Nanobody substitutions against ubiquitin-related modifier 1

The target was ubiquitin-related modifier 1 from Verticillium.

Target sequence: MEETSLTVEFSGGLEMLFEDQRKHAVSIPSRSEDGQPATIAHLIDHLCKNVMKDSRKELFVLDDHIRPGILVLINDADWELEGEEAYELKAGDNILFVSTLHGG

Starting nanobody, numbered sequentially along the chain: QVQLVESGGGLVQPGGSLRLSCAASGFTFSLSDMNWYRQVPGQGLEWVTSINPFGLTEYADSVKGRFTVSRDNPKSTVSLQMNSLKPEDTGVYYCMAITFYRTIEKHWGQGTQVTVSS

Folding the sequences together gives this model.
């Protein structure tokens, strides 16, 4: 089965959910069971099921979506510019999740 | 129903200390960003400090090293320890919560007065 290898990074405290590790080497199947290309949505599900070592899933995902207040960068670009959850993963991608502070 | 109630304000001499507290209810406190703002007489509303769900903090330059924010998630409280107080710290201090259910919403307390004067 073909897999896509990428780097996932966590910051702003999110690394506490993932063994206090900032960087993770992640490999996931390049296609879902229905043959569609793997996306950020697939990655998020994989992270919750297979990588997260903390029971507080709600600090990362609410209602099957990234919690509001988390910034997602795809290769240093805001994921809003790249299609958000629908972005198709590419080998060597760097995906950064940041829990931001919302001061004034 | 969201409620934020600040306490601990008062009159203190320059160089003194105060500890403010904000009691929260009506939302999932552990998932919120908590903030302190102040209204200084003759000036606009000024951000003071923030603390996120993980305990990560940021401070305005004017208070760094003198103020410390903390949160107690089991008790649904956020606190502000203010040391080395100056007359320019005088103002009404507000607790503000940012909640992340479905939309991002801001909720404000009623404020507590801090007066730093000889």
């Amino acid at each position: 089965m073909e897999e896509t290898s990428l780097t996932v990074e966590f910051s702003g405290g999110l690394e506490m959910l993932f063994e206090d590790q900032r960087k993770h080497a992640v490999s996931i199947p390049s296609r879902s069971e229905d043959g569609q290309p793997a996306t950020i949505a697939h990655l998020i599900d994989h992270l919750c099921k297979n990588v997260m070592k903390d029971s507080r899933k709600e600090l990362f995902v609410l209602d099957d979506h990234i919690r509001p207040g988390i910034l997602v960068l795809i290769n240093d670009a805001d994921w809003e510019l790249e299609g958000e959850e629908a972005y198709e993963l590419k080998a060597g991608d760097n995906i950064l999740f940041v829990s931001t502070l919302h001061g004034g | 129903q969201v409620q934020l109630v600040e306490s601990g304000g008062g009159l203190v001499q320059p160089g003194g200390s105060l500890r403010l507290s904000c009691a929260a209810s009506g939302f999932t406190f552990s998932l919120s960003d908590m903030n302190w703002y102040r209204q200084v007489p003759g000036q606009g509303l000024e951000w003071v400090t923030s603390i996120n769900p993980f305990g990560l903090t940021e401070y305005a330059d004017s208070v760094k090293g003198r103020f410390t924010v903390s949160r107690d998630n089991p008790k649904s409280t956020v606190s502000l320890q203010m040391n080395s107080l100056k007359p320019e710290d005088t103002g009404v201090y507000y607790c503000m919560a940012i909640t992340f259910y479905r939309t991002i919403e801001k909720h404000w307390g009623q404020g507590t007065q801090v007066t730093v004067s000889s």

All structures and binding effects here are model predictions, and experiments might show otherwise.

Round 1. The first substitution was F to Y at position 54 in CDR2, where the phenylalanine lay against target G13, L14, M16, L17, L59 and S99. Compared with the reference, initially the starting design, it was predicted to reduce affinity and was dropped. No reliable pose emerged. The added hydroxyl probably suited this largely nonpolar patch poorly.

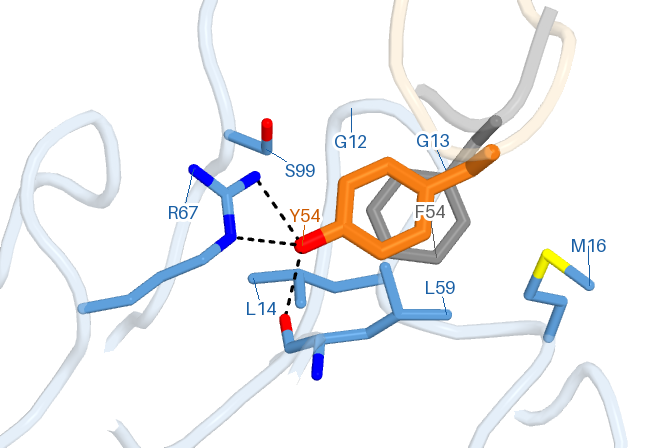
F to Y at position 54 near target L14, M16 and L59, with the old side chain gray, the new one orange and target residues blue. The close-ups each come from a single predicted structure, whose polar contacts are dashed; a bond that most other predictions lack is treated as absent in the text.

Round 2. Binder N35 in CDR1 only grazed target H102 and G103. With N to S at position 35, the modelled complex was about as tight, and the reference stayed. Serine made no consistent contact, suggesting that the asparagine had contributed little.

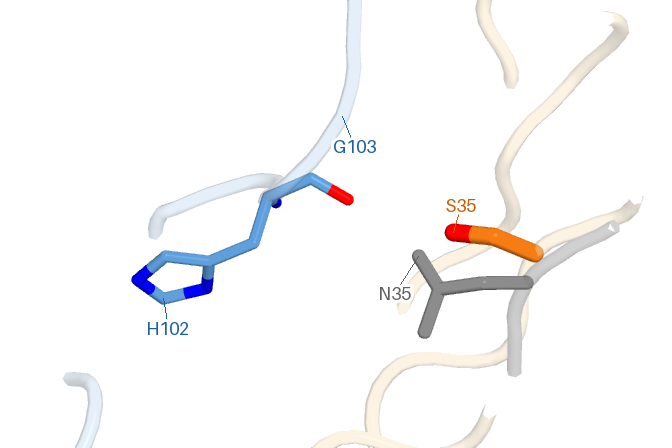
N to S at position 35, with target H102 and G103.

Round 3. F to D at position 54 replaced the ring resting among target L14, M16, L17 and L59. It was predicted to be detrimental to binding and was discarded. The binder's placement became uncertain. As with tyrosine, a polar group seemed unwelcome here, and aspartate also gave up the ring's bulk.

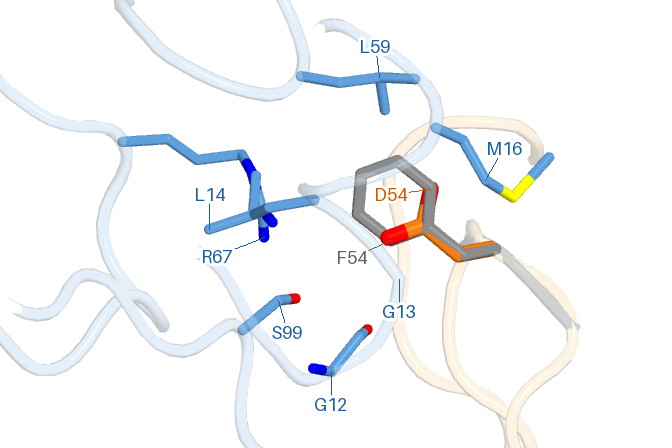
F to D at position 54, overlaid on the reference pose, with target L14, M16 and L59.

Round 4. L to Q at position 56 was paired with E to L at position 58, both in CDR2. Binder L56 had touched target G12, and binder E58 target L101. Predicted association was strongly disfavored relative to the reference, so neither was kept. There was no dependable pose. Losing nonpolar cover over target G12 may have mattered, but the two effects could not be separated.

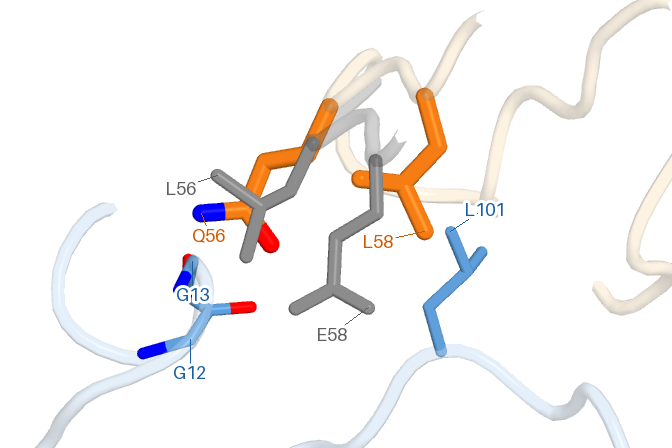
L to Q at position 56 and E to L at position 58, with target G12, G13 and L101.

Round 5. N to Q at position 52 in CDR2 lengthened a side chain that hydrogen-bonded to the backbone of target G12. It was predicted to reduce affinity sharply and was set aside. The model settled on no clear arrangement. Glutamine retains the amide, so the site probably depended on asparagine's exact reach.

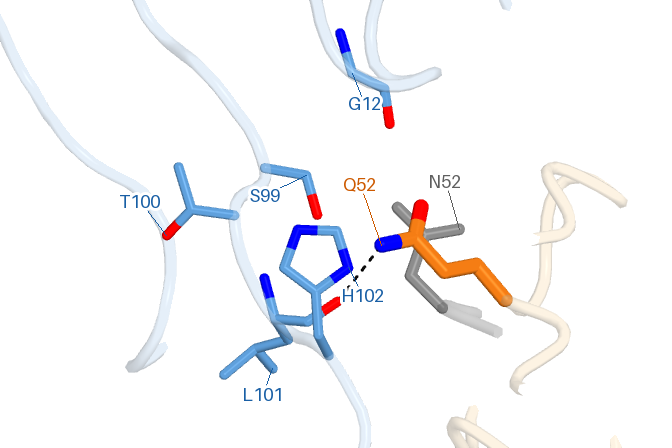
N to Q at position 52, with target G12, T100 and L101.

Round 6. Binder E58 leaned against target L101. When E to M at position 58 was introduced, the computed complex was weaker, and glutamate was retained. Methionine touched the same leucine, so the contacts did not explain the loss. A more hydrophobic residue was no automatic gain, even beside a leucine.

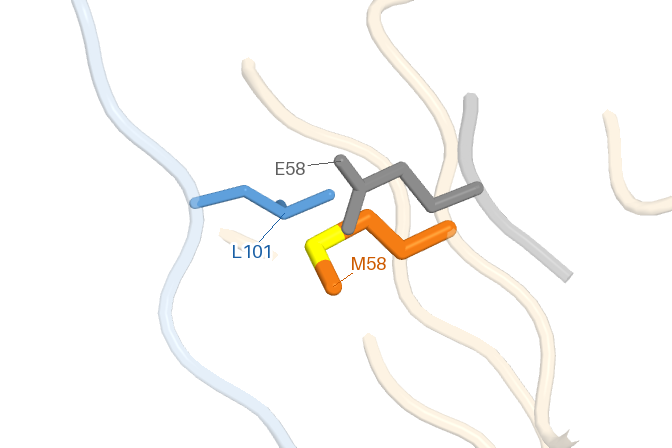
E to M at position 58, with target L101.

Round 7. P to L at position 53 in CDR2 replaced a proline that just reached target L59 and R67. It was predicted to benefit binding, and the variant became the reference. Leucine packed against both residues, and binder I104 gained contact with target P68. Binder D33 lost its hydrogen bonds to target H102, and framework W47 its contact with target G104. Fuller packing against the target's leucine and the arginine's aliphatic stem plausibly outweighed these losses.

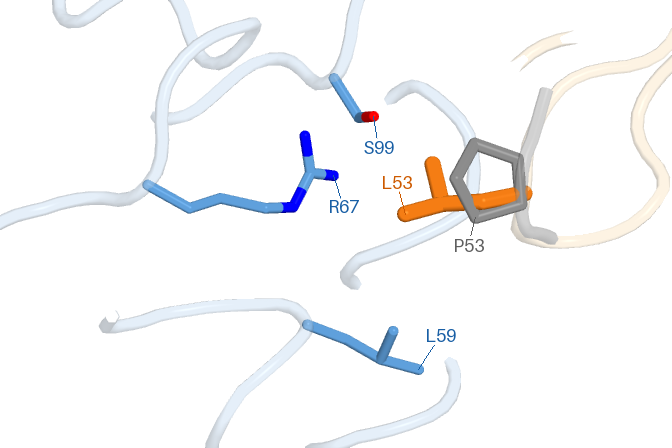
P to L at position 53, with target L59, R67 and S99.

Round 8. In CDR3, F to P at position 100 came with R to Y at position 102. Binder F100 had covered target P68 and G69, while R102 skimmed target D63 and P68. Modelled association was heavily disfavored against the reference, and both were dropped. No trustworthy pose remained. Proline may have reduced packing or bent the loop, though the loss of arginine could also have contributed.

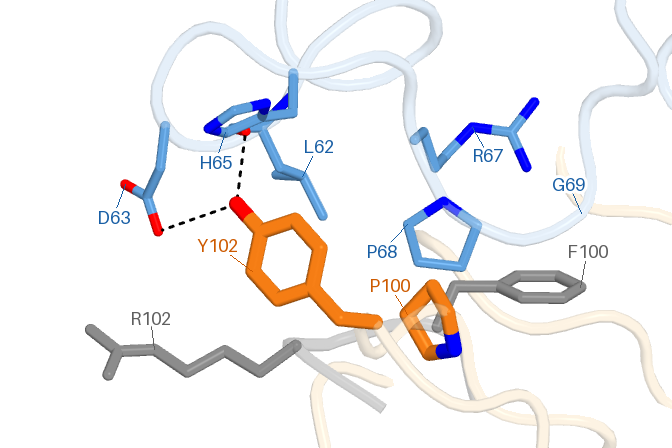
F to P at position 100 and R to Y at position 102, with target D63, R67, P68 and G69.

Round 9. I to T at position 98 accompanied Y to E at position 101, both in CDR3. Binder I98 had brushed target H102 and G103, and Y101 had no persistent contact. The pair was predicted to enhance affinity, and both entered the reference. Binder T98 lightly touched target H102, E101 just reached target L62, and binder L31 gained packing against that leucine. These small shifts offered no clear explanation, and neither substitution could be credited alone.

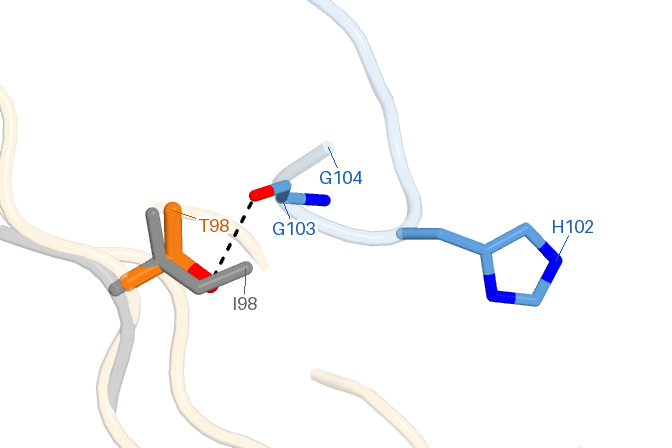
I to T at position 98, with target H102, G103 and G104.

Round 10. Binder N52 now lay against target L101 while bonding to the G12 backbone. With N to L at position 52, the predicted complex was much weaker, and the reference stood. The pose was unresolved. Leucine is similar in size but has no hydrogen-bonding side chain, which with round 5 suggested that both length and polarity mattered.

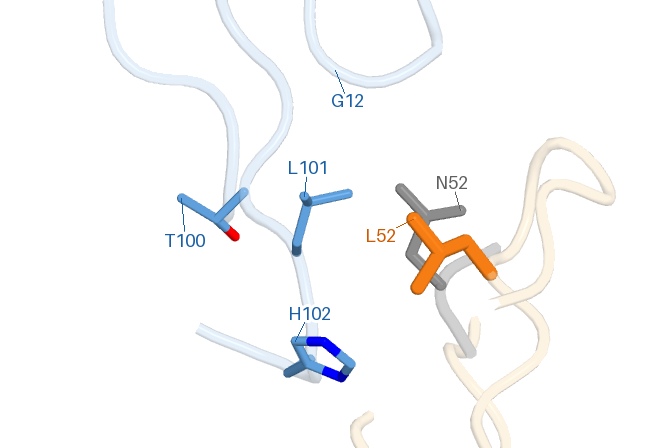
N to L at position 52, with target G12, T100 and L101.

Round 11. D to I at position 33 in CDR1 was combined with N to W at position 52. Binder D33 had lightly touched target T100, L101 and H102, while N52 contacted G12 and L101. The combination was predicted to be highly detrimental to binding and was rejected. No convincing pose appeared. Losing N52 could have sufficed, leaving the isoleucine's effect unknown.

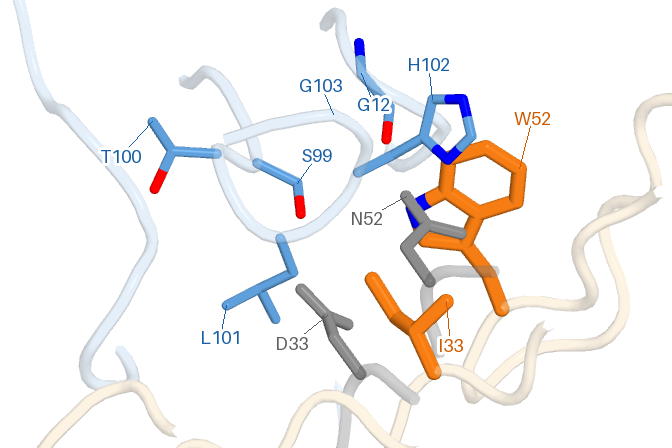
D to I at position 33 and N to W at position 52, with target G12, T100, L101 and H102.

Round 12. L to D at position 53 exchanged the side chain nestled against target L59 and R67. Computed association was strongly disfavored relative to the reference, so leucine stayed. The variant could not be placed reliably. Although aspartate might have paired with the arginine, this spot apparently favored nonpolar packing.

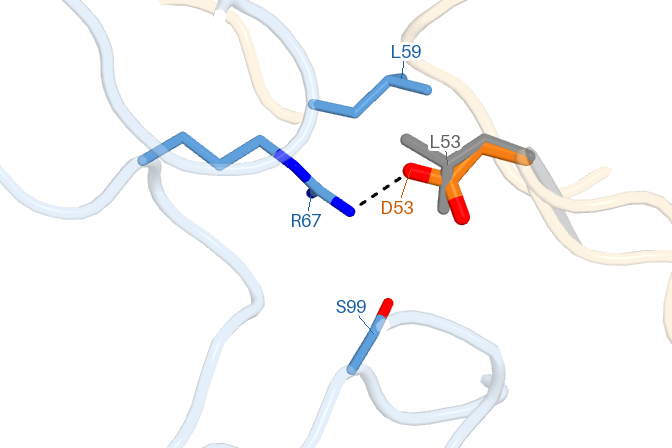
L to D at position 53, with target L59 and R67.

Round 13. I to Y at position 104 enlarged a CDR3 residue in marginal contact with target P68 and G69. It was predicted to reduce affinity and was not kept. Tyrosine packed against target P68, G69 and G103 and hydrogen-bonded to the G103 backbone. However, binder F100 traded target G69 for R67, and binder L31 lost target L62. The ring may have gained its contacts at its neighbors' expense.

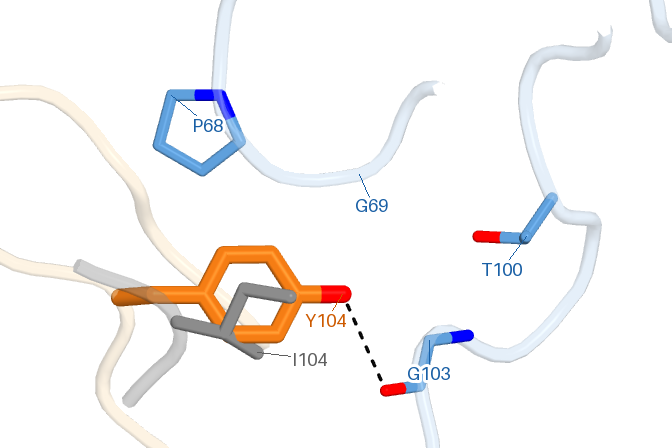
I to Y at position 104, with target P68, G69 and G103.

Round 14. S to T at position 50 joined N to P at position 52 in CDR2. Binder S50 had grazed target L101 and H102, and N52 bonded to G12 and touched L101. The modelled complex was far weaker, and both were discarded. Its geometry was uncertain. Removal of the asparagine was again the likeliest cause, although threonine was not tested alone.

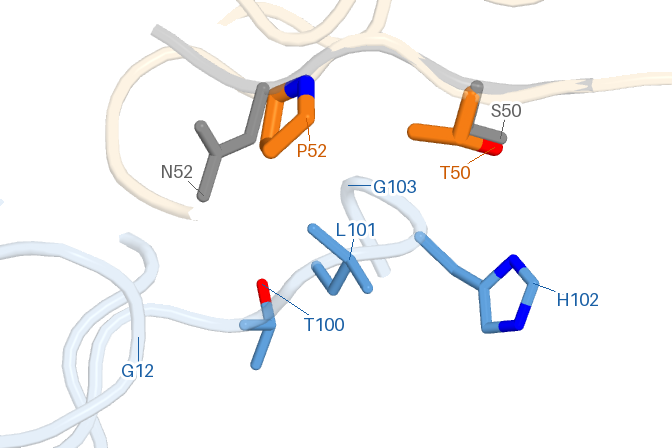
S to T at position 50 and N to P at position 52, overlaid on the reference pose, with target G12, L101 and H102.

Round 15. D to N at position 33 neutralized a side chain that only skirted target T100, L101 and H102. It was predicted to be beneficial for binding and was carried into the reference. Binder N33 hydrogen-bonded to both the backbone and side chain of target T100, and binder N52 gained a bond to that backbone, while L31 lost target L62. Unlike a carboxylate, an amide can donate hydrogen bonds, which probably suited this exposed backbone.

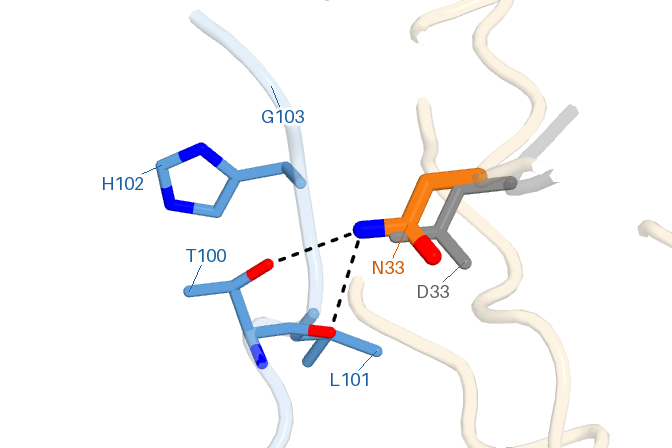
D to N at position 33, with target T100, L101 and H102.

Round 16. Binder I51 in CDR2 made only glancing contact with target L101. For I to F at position 51, predicted association was disfavored relative to the reference, and isoleucine remained. Phenylalanine made no lasting target contact. This position usually faces the nanobody core, so the ring may have disturbed the loop's support.

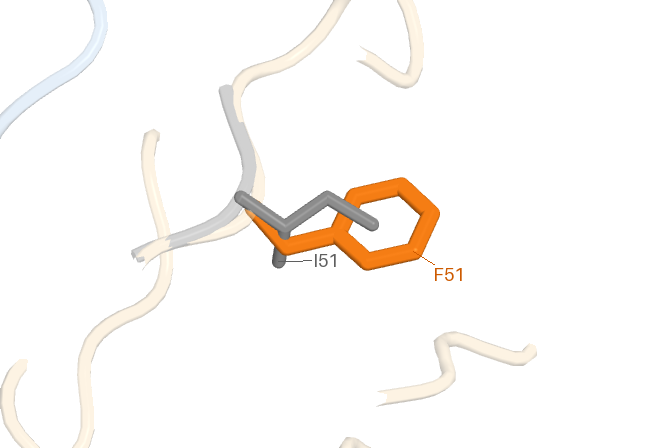
I to F at position 51, with no target residue close enough to be drawn.

Round 17. T to V at position 57 altered a CDR2 residue at the fringe of target L101. It was predicted to roughly preserve affinity and was not adopted. The similarly shaped valine kept the same faint contact, suggesting that the hydroxyl mattered little.

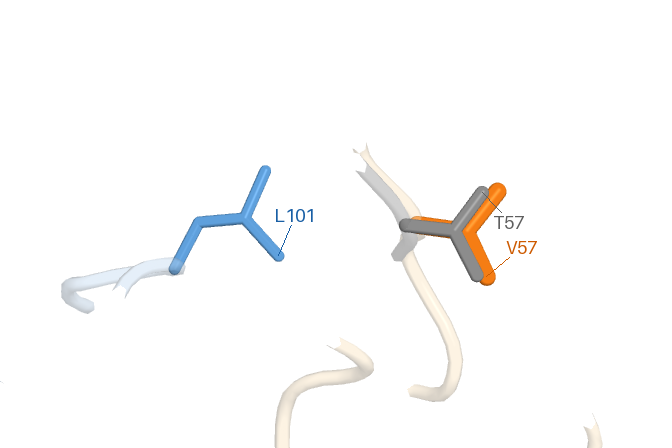
T to V at position 57, with target L101.

Round 18. Binder F100 rested on target P68 and G69. When F to W at position 100 was introduced, the computed complex was weaker, and the reference held. Tryptophan kept both contacts and added target R67. The contacts did not account for the decline, though the larger ring may have fitted awkwardly.

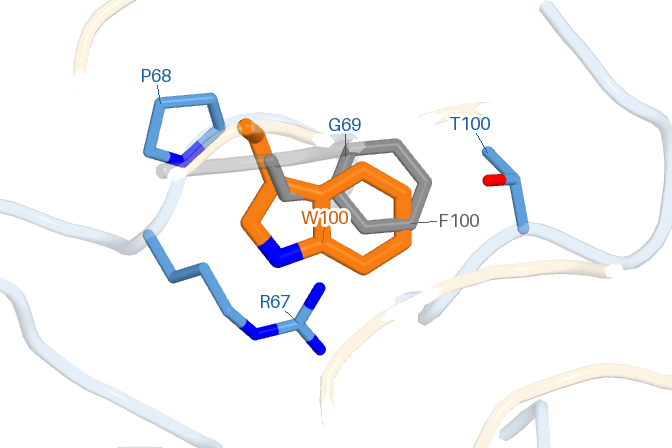
F to W at position 100, with target R67, P68 and G69.

Round 19. F to L at position 100 put a smaller side chain in place of the ring over target P68 and G69. It was predicted to be about neutral for binding, and phenylalanine was kept. Leucine touched only target P68, suggesting that moderate nonpolar cover of that proline sufficed.

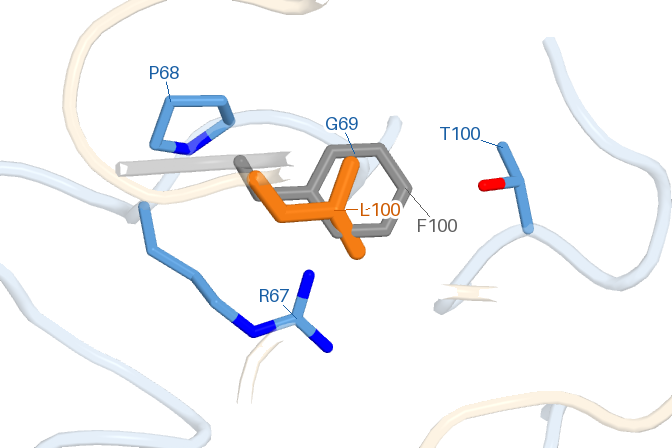
F to L at position 100, with target R67, P68 and G69.

The best design was the reference from round 15, carrying D to N at position 33, P to L at position 53, I to T at position 98 and Y to E at position 101. It was predicted to bind far better than the start, with a confidently modelled interface.

Final sequence: QVQLVESGGGLVQPGGSLRLSCAASGFTFSLSNMNWYRQVPGQGLEWVTSINLFGLTEYADSVKGRFTVSRDNPKSTVSLQMNSLKPEDTGVYYCMATTFERTIEKHWGQGTQVTVSS

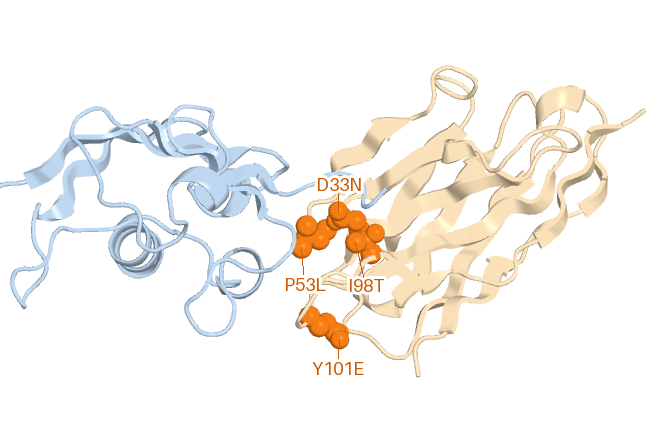
The whole final complex, with the target pale blue, the binder pale orange and side chains that differ from the start as orange spheres.

The predictions favored a nonpolar CDR2 tip flanked by short amides. Binder F54 filled the patch around target L14, M16, L17 and L59, with L53 against R67 and L56 over G12 and G13. Binder N52 bonded to the backbones of target G12 and T100, and N33 to T100. Beside target L101, glutamate at binder position 58 was preferred to methionine. In CDR3, phenylalanine or leucine at position 100 covered target P68, while T98 packed against target G103 and K106 bonded to its backbone.

The predictions argued against replacing binder N52, placing polar groups at position 54 or aspartate at 53, and introducing larger aromatics at 51, 100 or 104. Side chains of matching size and polarity appeared to matter more than extra contacts.